# Editing a nanobody against a putative pterin-4-alpha-carbinolamine dehydratase

The target is a putative pterin-4-alpha-carbinolamine dehydratase from Pseudomonadota.

Target sequence: MIVDGLNIENEIPLWVLEGKTIQREFVFKNFKQAFEFMTLCAGYAEEIDHHPDWSNSWNKVSVSLSTHSAGALTKLDIQLAKAMDAFASQVSPN

Starting nanobody, numbered sequentially along the chain: QVQLVESGGGLVQPGGSLRLSCAASGFTDDDSIDTWVRQAPGKGPEWIATIYESGRTFYADSTKGRFTISRDNAKNTLYLQMTSLKPEDTALYYCARLDFDPYDLSSKQYRGPGTQVTVSS

This is the structural model for those sequences.
Amino acid sequence: MIVDGLNIENEIPLWVLEGKTIQREFVFKNFKQAFEFMTLCAGYAEEIDHHPDWSNSWNKVSVSLSTHSAGALTKLDIQLAKAMDAFASQVSPN
Amino acid sequence: QVQLVESGGGLVQPGGSLRLSCAASGFTDDDSIDTWVRQAPGKGPEWIATIYESGRTFYADSTKGRFTISRDNAKNTLYLQMTSLKPEDTALYYCARLDFDPYDLSSKQYRGPGTQVTVSS
């Protein structure tokens, strides 16, 4: 699928496309790492004014991204997804 | 050719201070997220601090109040000012940069080789 000229499968291969959303579950060693991850993500969401629909249960963070105002995925969803992937690797290897 | 190179590590006594530098070269994009991570022998990586393009900063609880992340955009250099150092701060310290290409958006995460900090009497 192409979003704003970008091939989602190539750009964010760890995310699953479901309808008009992209989704990923992040699993950490413990709650401390999960919360550090969410803290980093929240900071970046504010930087780009684009926020996830997400939940946390102990060491897991479930994330769903979409652009409600567009009724579709946009570059912002891909940009946030890539940042989240990077933050996860910084907080917990693998 | 992009590169991140850390410096400023060394041997320091408990209670001492160090300033780590991370020199970035070859980057053409202005929008980056810069991070310090450390790894002690036999342990996994530990996130320390992050600075966003806006200058907003976040700190891990273990180093909050003792460490300060900063960036000099004119010198393209990231800093970690460390104070009140403890033996448990002994680790290899890395800088990492997430650099977004405005046309590609593919992952452009870079890491330096690290600089050793040893806190011991």

Nothing here is measured in an experiment; the structures and the effects on binding are all computed predictions.

1. For this binder, p.Glu53Pro is predicted to help binding. In the starting design, Glu53 in the binder's CDR2 loop sits close to Glu47 on a target helix, putting negative charge next to negative charge. Proline is uncharged and only grazes that target glutamate, so the gain probably comes from relieving the repulsion, though its ring may also steady the loop. The edit is kept, and this design becomes the parent, the best so far and the base for further edits.

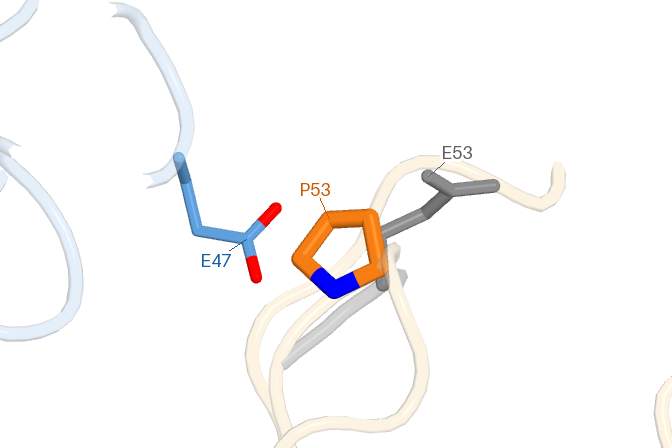
The p.Glu53Pro edit beside target Glu47, with the old side chain in gray, the new one in orange and the target in blue. These views use one predicted model apiece and draw its polar contacts as dashes; a bond that most other predictions lack is treated as absent in the text.

2. Following p.Tyr52Trp and p.Leu98Asp, the binder is predicted to bind far more weakly. In the parent, CDR2's Tyr52 hydrogen-bonds to the backbone of target Leu40 and lies against target Gly43, Tyr44, Glu47 and Phe87, while CDR3's Leu98 covers target Ala83 and Ala86. The variant cannot be placed reliably on the target, so its contacts are unknown. Tryptophan may be too bulky, and aspartate brings a charge to a nonpolar patch, but the effects cannot be separated. Both edits are dropped.

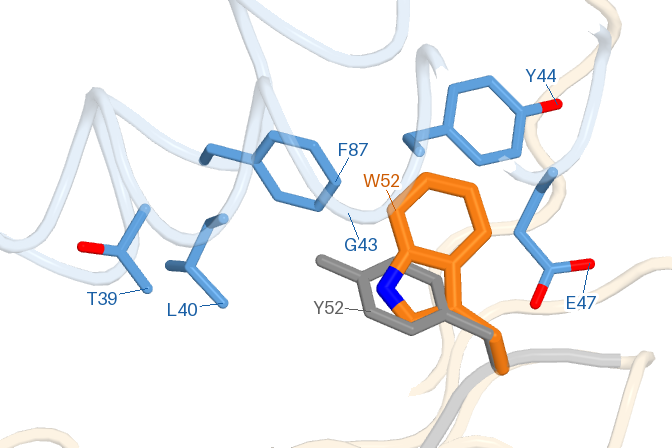
The p.Tyr52Trp edit, laid onto the parent's pose, with target Leu40, Gly43, Tyr44, Glu47 and Phe87.

3. The predicted affinity with p.Thr50Val and p.Tyr52Ile falls far below the parent's. The binder's Thr50, also in CDR2, rests on target Leu40, and valine keeps roughly its shape without the hydroxyl. Isoleucine replaces the flat ring at position 52 with a shorter, branched group. No dependable model of the complex emerges. Losing the ring is a plausible cause, although the valine is not tested alone and may contribute. The parent stays.

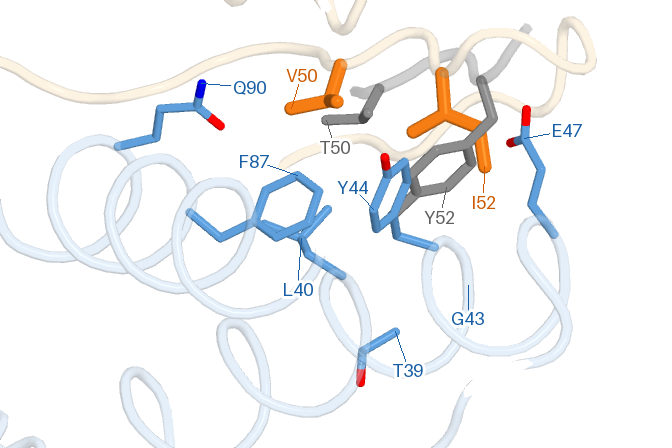
The p.Thr50Val and p.Tyr52Ile edits, with target residues including Leu40, Tyr44, Phe87 and Gln90.

4. In the modelled complex, p.Phe100Leu is roughly affinity-neutral. Phe100 in the binder's CDR3 leans on target Gln79, Lys82 and Ala83, whereas leucine settles against target Tyr44. One set of packing contacts seems to be traded for another of similar value, which suggests that an aromatic ring is not essential here. With no clear gain, the parent keeps its phenylalanine.

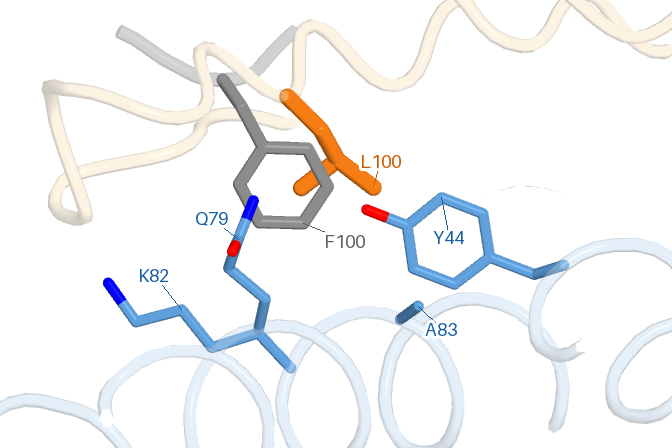
The p.Phe100Leu edit among target Tyr44, Gln79, Lys82 and Ala83.

5. For this binder, p.Ser54His is expected to hinder binding. Ser54 in CDR2 hydrogen-bonds to target Glu47 through both its backbone and its side chain. Histidine still hydrogen-bonds to that glutamate and also presses against it, but the backbone bond is gone. A small side chain probably lets the loop come close enough for its main chain to take part. Serine stays.

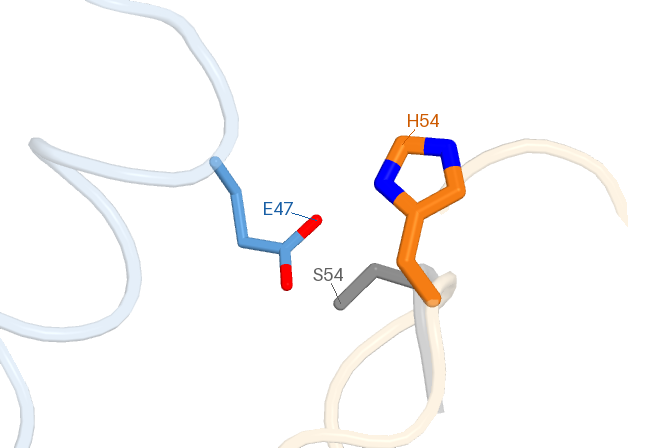
The p.Ser54His edit next to target Glu47.

6. Following p.Phe100Trp, the binder is predicted to hold the target more weakly. Tryptophan meets the same target residues as phenylalanine, namely Gln79, Lys82 and Ala83, so its extra surface finds no new partner. Meanwhile, the binder's Tyr52 loses contact with target Phe87. The larger ring may nudge the binder out of its fit elsewhere, and the edit is discarded.

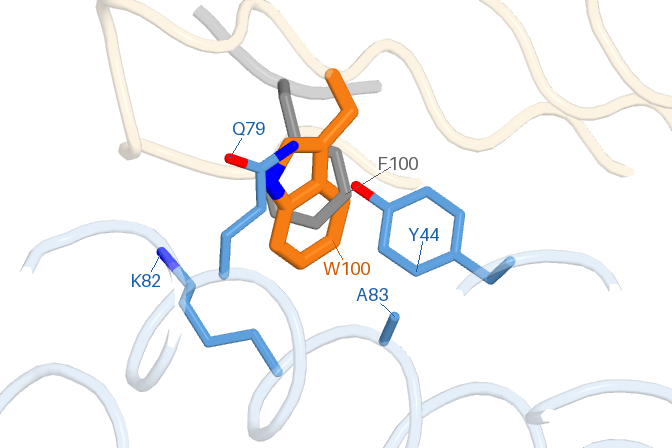
The p.Phe100Trp edit with target Tyr44, Gln79, Lys82 and Ala83.

7. The computed affinity conferred by p.Tyr52Val trails the parent's by a wide margin. There is no trustworthy bound structure to inspect, but this time the loss can be assigned to binder position 52 alone. Valine is probably too short to span the surface that tyrosine covers, from target Gly43 and Tyr44 across to Phe87, and its side chain cannot hydrogen-bond. Being hydrophobic does not appear to be enough here. The parent is unchanged.

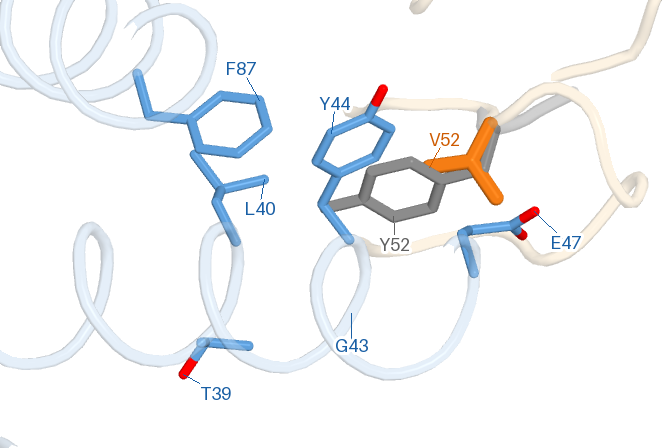
The p.Tyr52Val edit, laid onto the parent's pose, with target Leu40, Gly43, Tyr44, Glu47 and Phe87.

8. The p.Ser54Tyr variant is predicted to be strongly affinity-reducing. It puts a large aromatic group where the binder's small serine hydrogen-bonds to target Glu47, and the modelling finds no convincing placement for the result. Read alongside the histidine in step 5, this suggests limited room at position 54, with the larger replacement costing more. The edit is not kept.

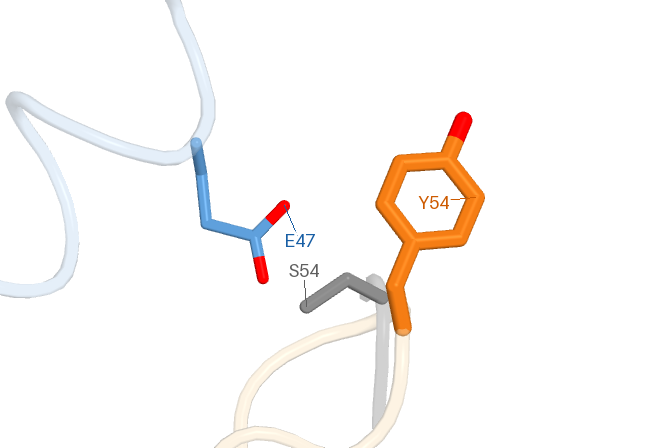
The p.Ser54Tyr edit next to target Glu47.

9. For this binder, p.Tyr52Phe is predicted to improve binding. Removing the hydroxyl gives up the hydrogen bond to the backbone of target Leu40, but the ring stays against target Gly43, Tyr44 and Phe87. It no longer rests on target Glu47, which the binder's Pro53 now meets more closely. The ring therefore seems to be the valuable part of tyrosine. A hydroxyl must shed water to enter an interface, and its hydrogen bond here may not repay that cost. This design becomes the parent.

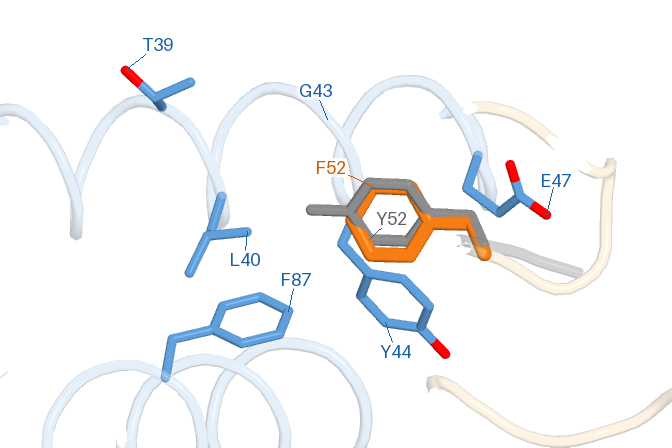
The p.Tyr52Phe edit with target Leu40, Gly43, Tyr44, Glu47 and Phe87.

10. Following p.Pro53Arg, the binder is expected to bind more weakly. A positive charge near target Glu47 looks attractive on paper, yet the arginine hardly meets it and forms no salt bridge, whereas proline sits against it. The binder's Phe52 gains contact with target Glu47, and its Gln109 gains a hydrogen bond to target Gln90. However, binder Ser54 loses its backbone bond to target Glu47, and binder Phe100 leaves target Lys82. Proline may be supporting a useful loop shape, and it stays.

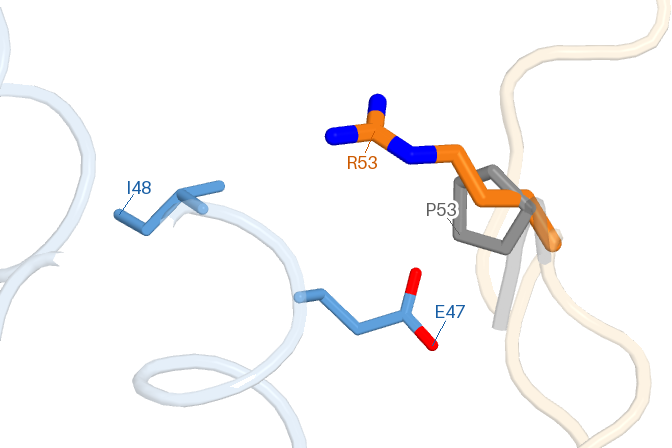
The p.Pro53Arg edit near target Glu47 and Ile48.

11. The predicted affinity conferred by p.Asp34Leu and p.Phe100Leu together exceeds the parent's. Position 34, in CDR1, has no consistent contact with the target before or after. At binder position 100, phenylalanine touches target Gln79 and Lys82, while leucine touches Tyr44, Lys82 and Ala83. Elsewhere, binder Phe52 takes over from Pro53 against target Glu47, binder Leu105 reaches target Ile78, and binder Leu98 leaves target Ala83. Because p.Phe100Leu alone is about neutral on the earlier parent in step 4, the gain could reflect an indirect effect of Leu34, the presence of Phe52, or the combination. Neither edit can take sole credit, and both are carried forward in the new parent.

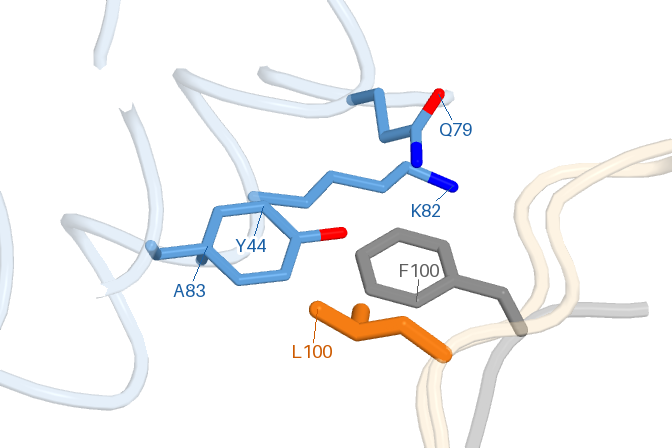
The p.Phe100Leu edit with target Tyr44, Gln79, Lys82 and Ala83.

12. In the modelled complex, p.Leu98Val is an affinity-reducing change. Valine still touches target Ala86, as leucine does, and the differences appear further along the binder's CDR3. The parent's hydrogen bond from the Tyr103 backbone to target Lys75 disappears, as does the contact between its Leu105 and target Gln79. A shorter side chain that branches close to the backbone may alter how the whole loop lies. Leucine stays.

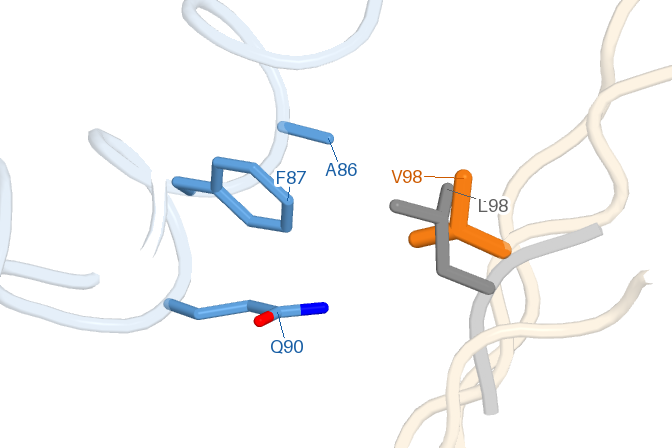
The p.Leu98Val edit with target Ala86, Phe87 and Gln90.

13. For this binder, p.Phe58Tyr is predicted to be about binding-neutral. Either ring at this CDR2 position lies over target Thr39 and Gly43, where glycine's lack of a side chain leaves room on the helix surface. The added hydroxyl picks up no hydrogen bond to the target and appears simply to be tolerated. The parent keeps phenylalanine.

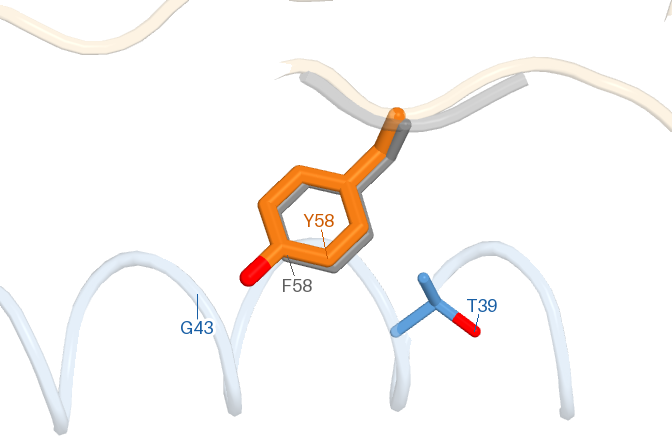
The p.Phe58Tyr edit beside target Thr39 and Gly43.

14. Following p.Leu100Trp, the binder is computed to bind much more weakly. Leucine reaches target Tyr44, Lys82 and Ala83, but tryptophan retains only Lys82, and the backbone of binder Tyr103 loses its hydrogen bond to target Lys75. As in step 6, tryptophan seems too large to sit at this position without disturbing other contacts. The edit is dropped.

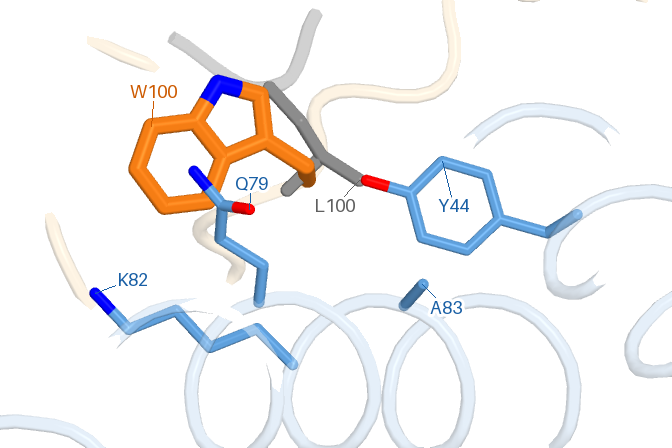
The p.Leu100Trp edit among target Tyr44, Gln79, Lys82 and Ala83.

15. The expected affinity with p.Pro102Asp trails that of the parent. Pro102 in CDR3 only brushes target Gln79. Aspartate makes similarly faint contact with target Lys75 and Gln79, with no salt bridge to the lysine, and the backbone bond from binder Tyr103 to that lysine is lost again. Proline probably contributes by restraining the loop, a job that needs little direct contact. It is retained.

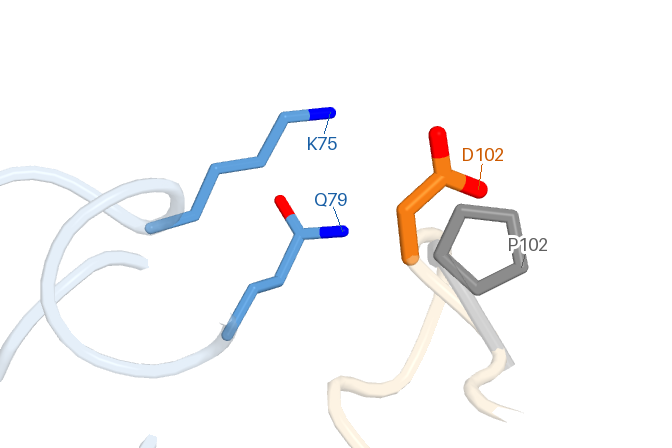
The p.Pro102Asp edit near target Lys75 and Gln79.

16. The p.Arg56Asn variant is predicted to reduce affinity. Arg56 in CDR2 forms a salt bridge with target Glu47, and the shorter, neutral asparagine offers only a hydrogen bond. Losing the charge pairing is the simplest explanation, although the bond between the binder's Tyr103 backbone and target Lys75 also disappears, for reasons the contacts do not reveal. Arginine stays.

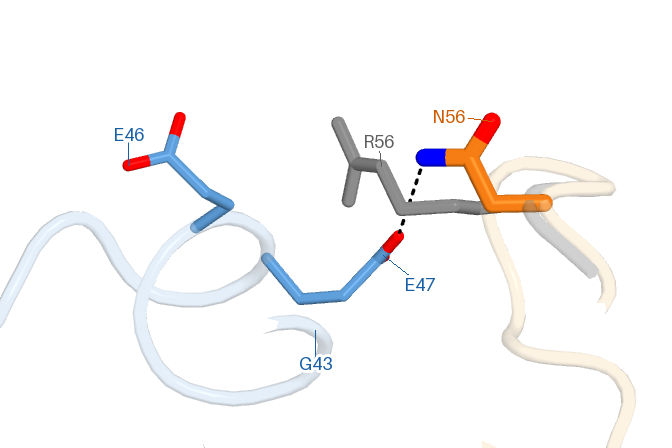
The p.Arg56Asn edit with target Gly43, Glu46 and Glu47.

The best design overall is the one from step 11, carrying p.Asp34Leu, p.Tyr52Phe, p.Glu53Pro and p.Phe100Leu. It is predicted to bind far better than the starting nanobody, with moderate confidence in the modelled interface.

Final sequence: QVQLVESGGGLVQPGGSLRLSCAASGFTDDDSILTWVRQAPGKGPEWIATIFPSGRTFYADSTKGRFTISRDNAKNTLYLQMTSLKPEDTALYYCARLDLDPYDLSSKQYRGPGTQVTVSS

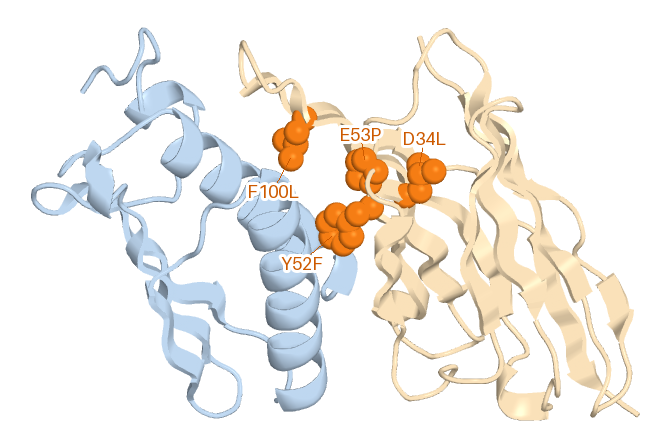
The whole final complex, with the target in pale blue, the binder in pale orange and the side chains that differ from the start as orange spheres.

Against this target, the predictions favor closely fitted nonpolar side chains on a largely helical surface. Binder position 52 does best with phenylalanine, lying against target Leu40, Gly43, Tyr44, Glu47 and Phe87, while position 58 accepts either phenylalanine or tyrosine. In CDR3, leucine is preferred at 98, and leucine or phenylalanine suits 100, with the best design pairing Leu100 with Leu34. The binder's Ile33, Thr35, Pro45, Trp47 and Leu105 also contact the target but are never edited, and Thr50 is never edited alone, so their preferences remain open.

Around target Glu47, the predictions favor proline at binder position 53, a small hydrogen-bonding serine at 54 and a positively charged arginine at 56. They also favor keeping the binder's Pro102, perhaps because it helps the neighboring Tyr103 backbone reach target Lys75.

The predictions argue against glutamate or arginine at binder position 53, bulky rings at 54, valine at 52 or 98, and tryptophan at 100. Tryptophan and isoleucine at 52 and aspartate at 98 are suspect too, though they appear only in paired edits. Merely placing an opposite charge near a target residue brings no predicted gain at 53 or 102, where it replaces a proline without forming a salt bridge.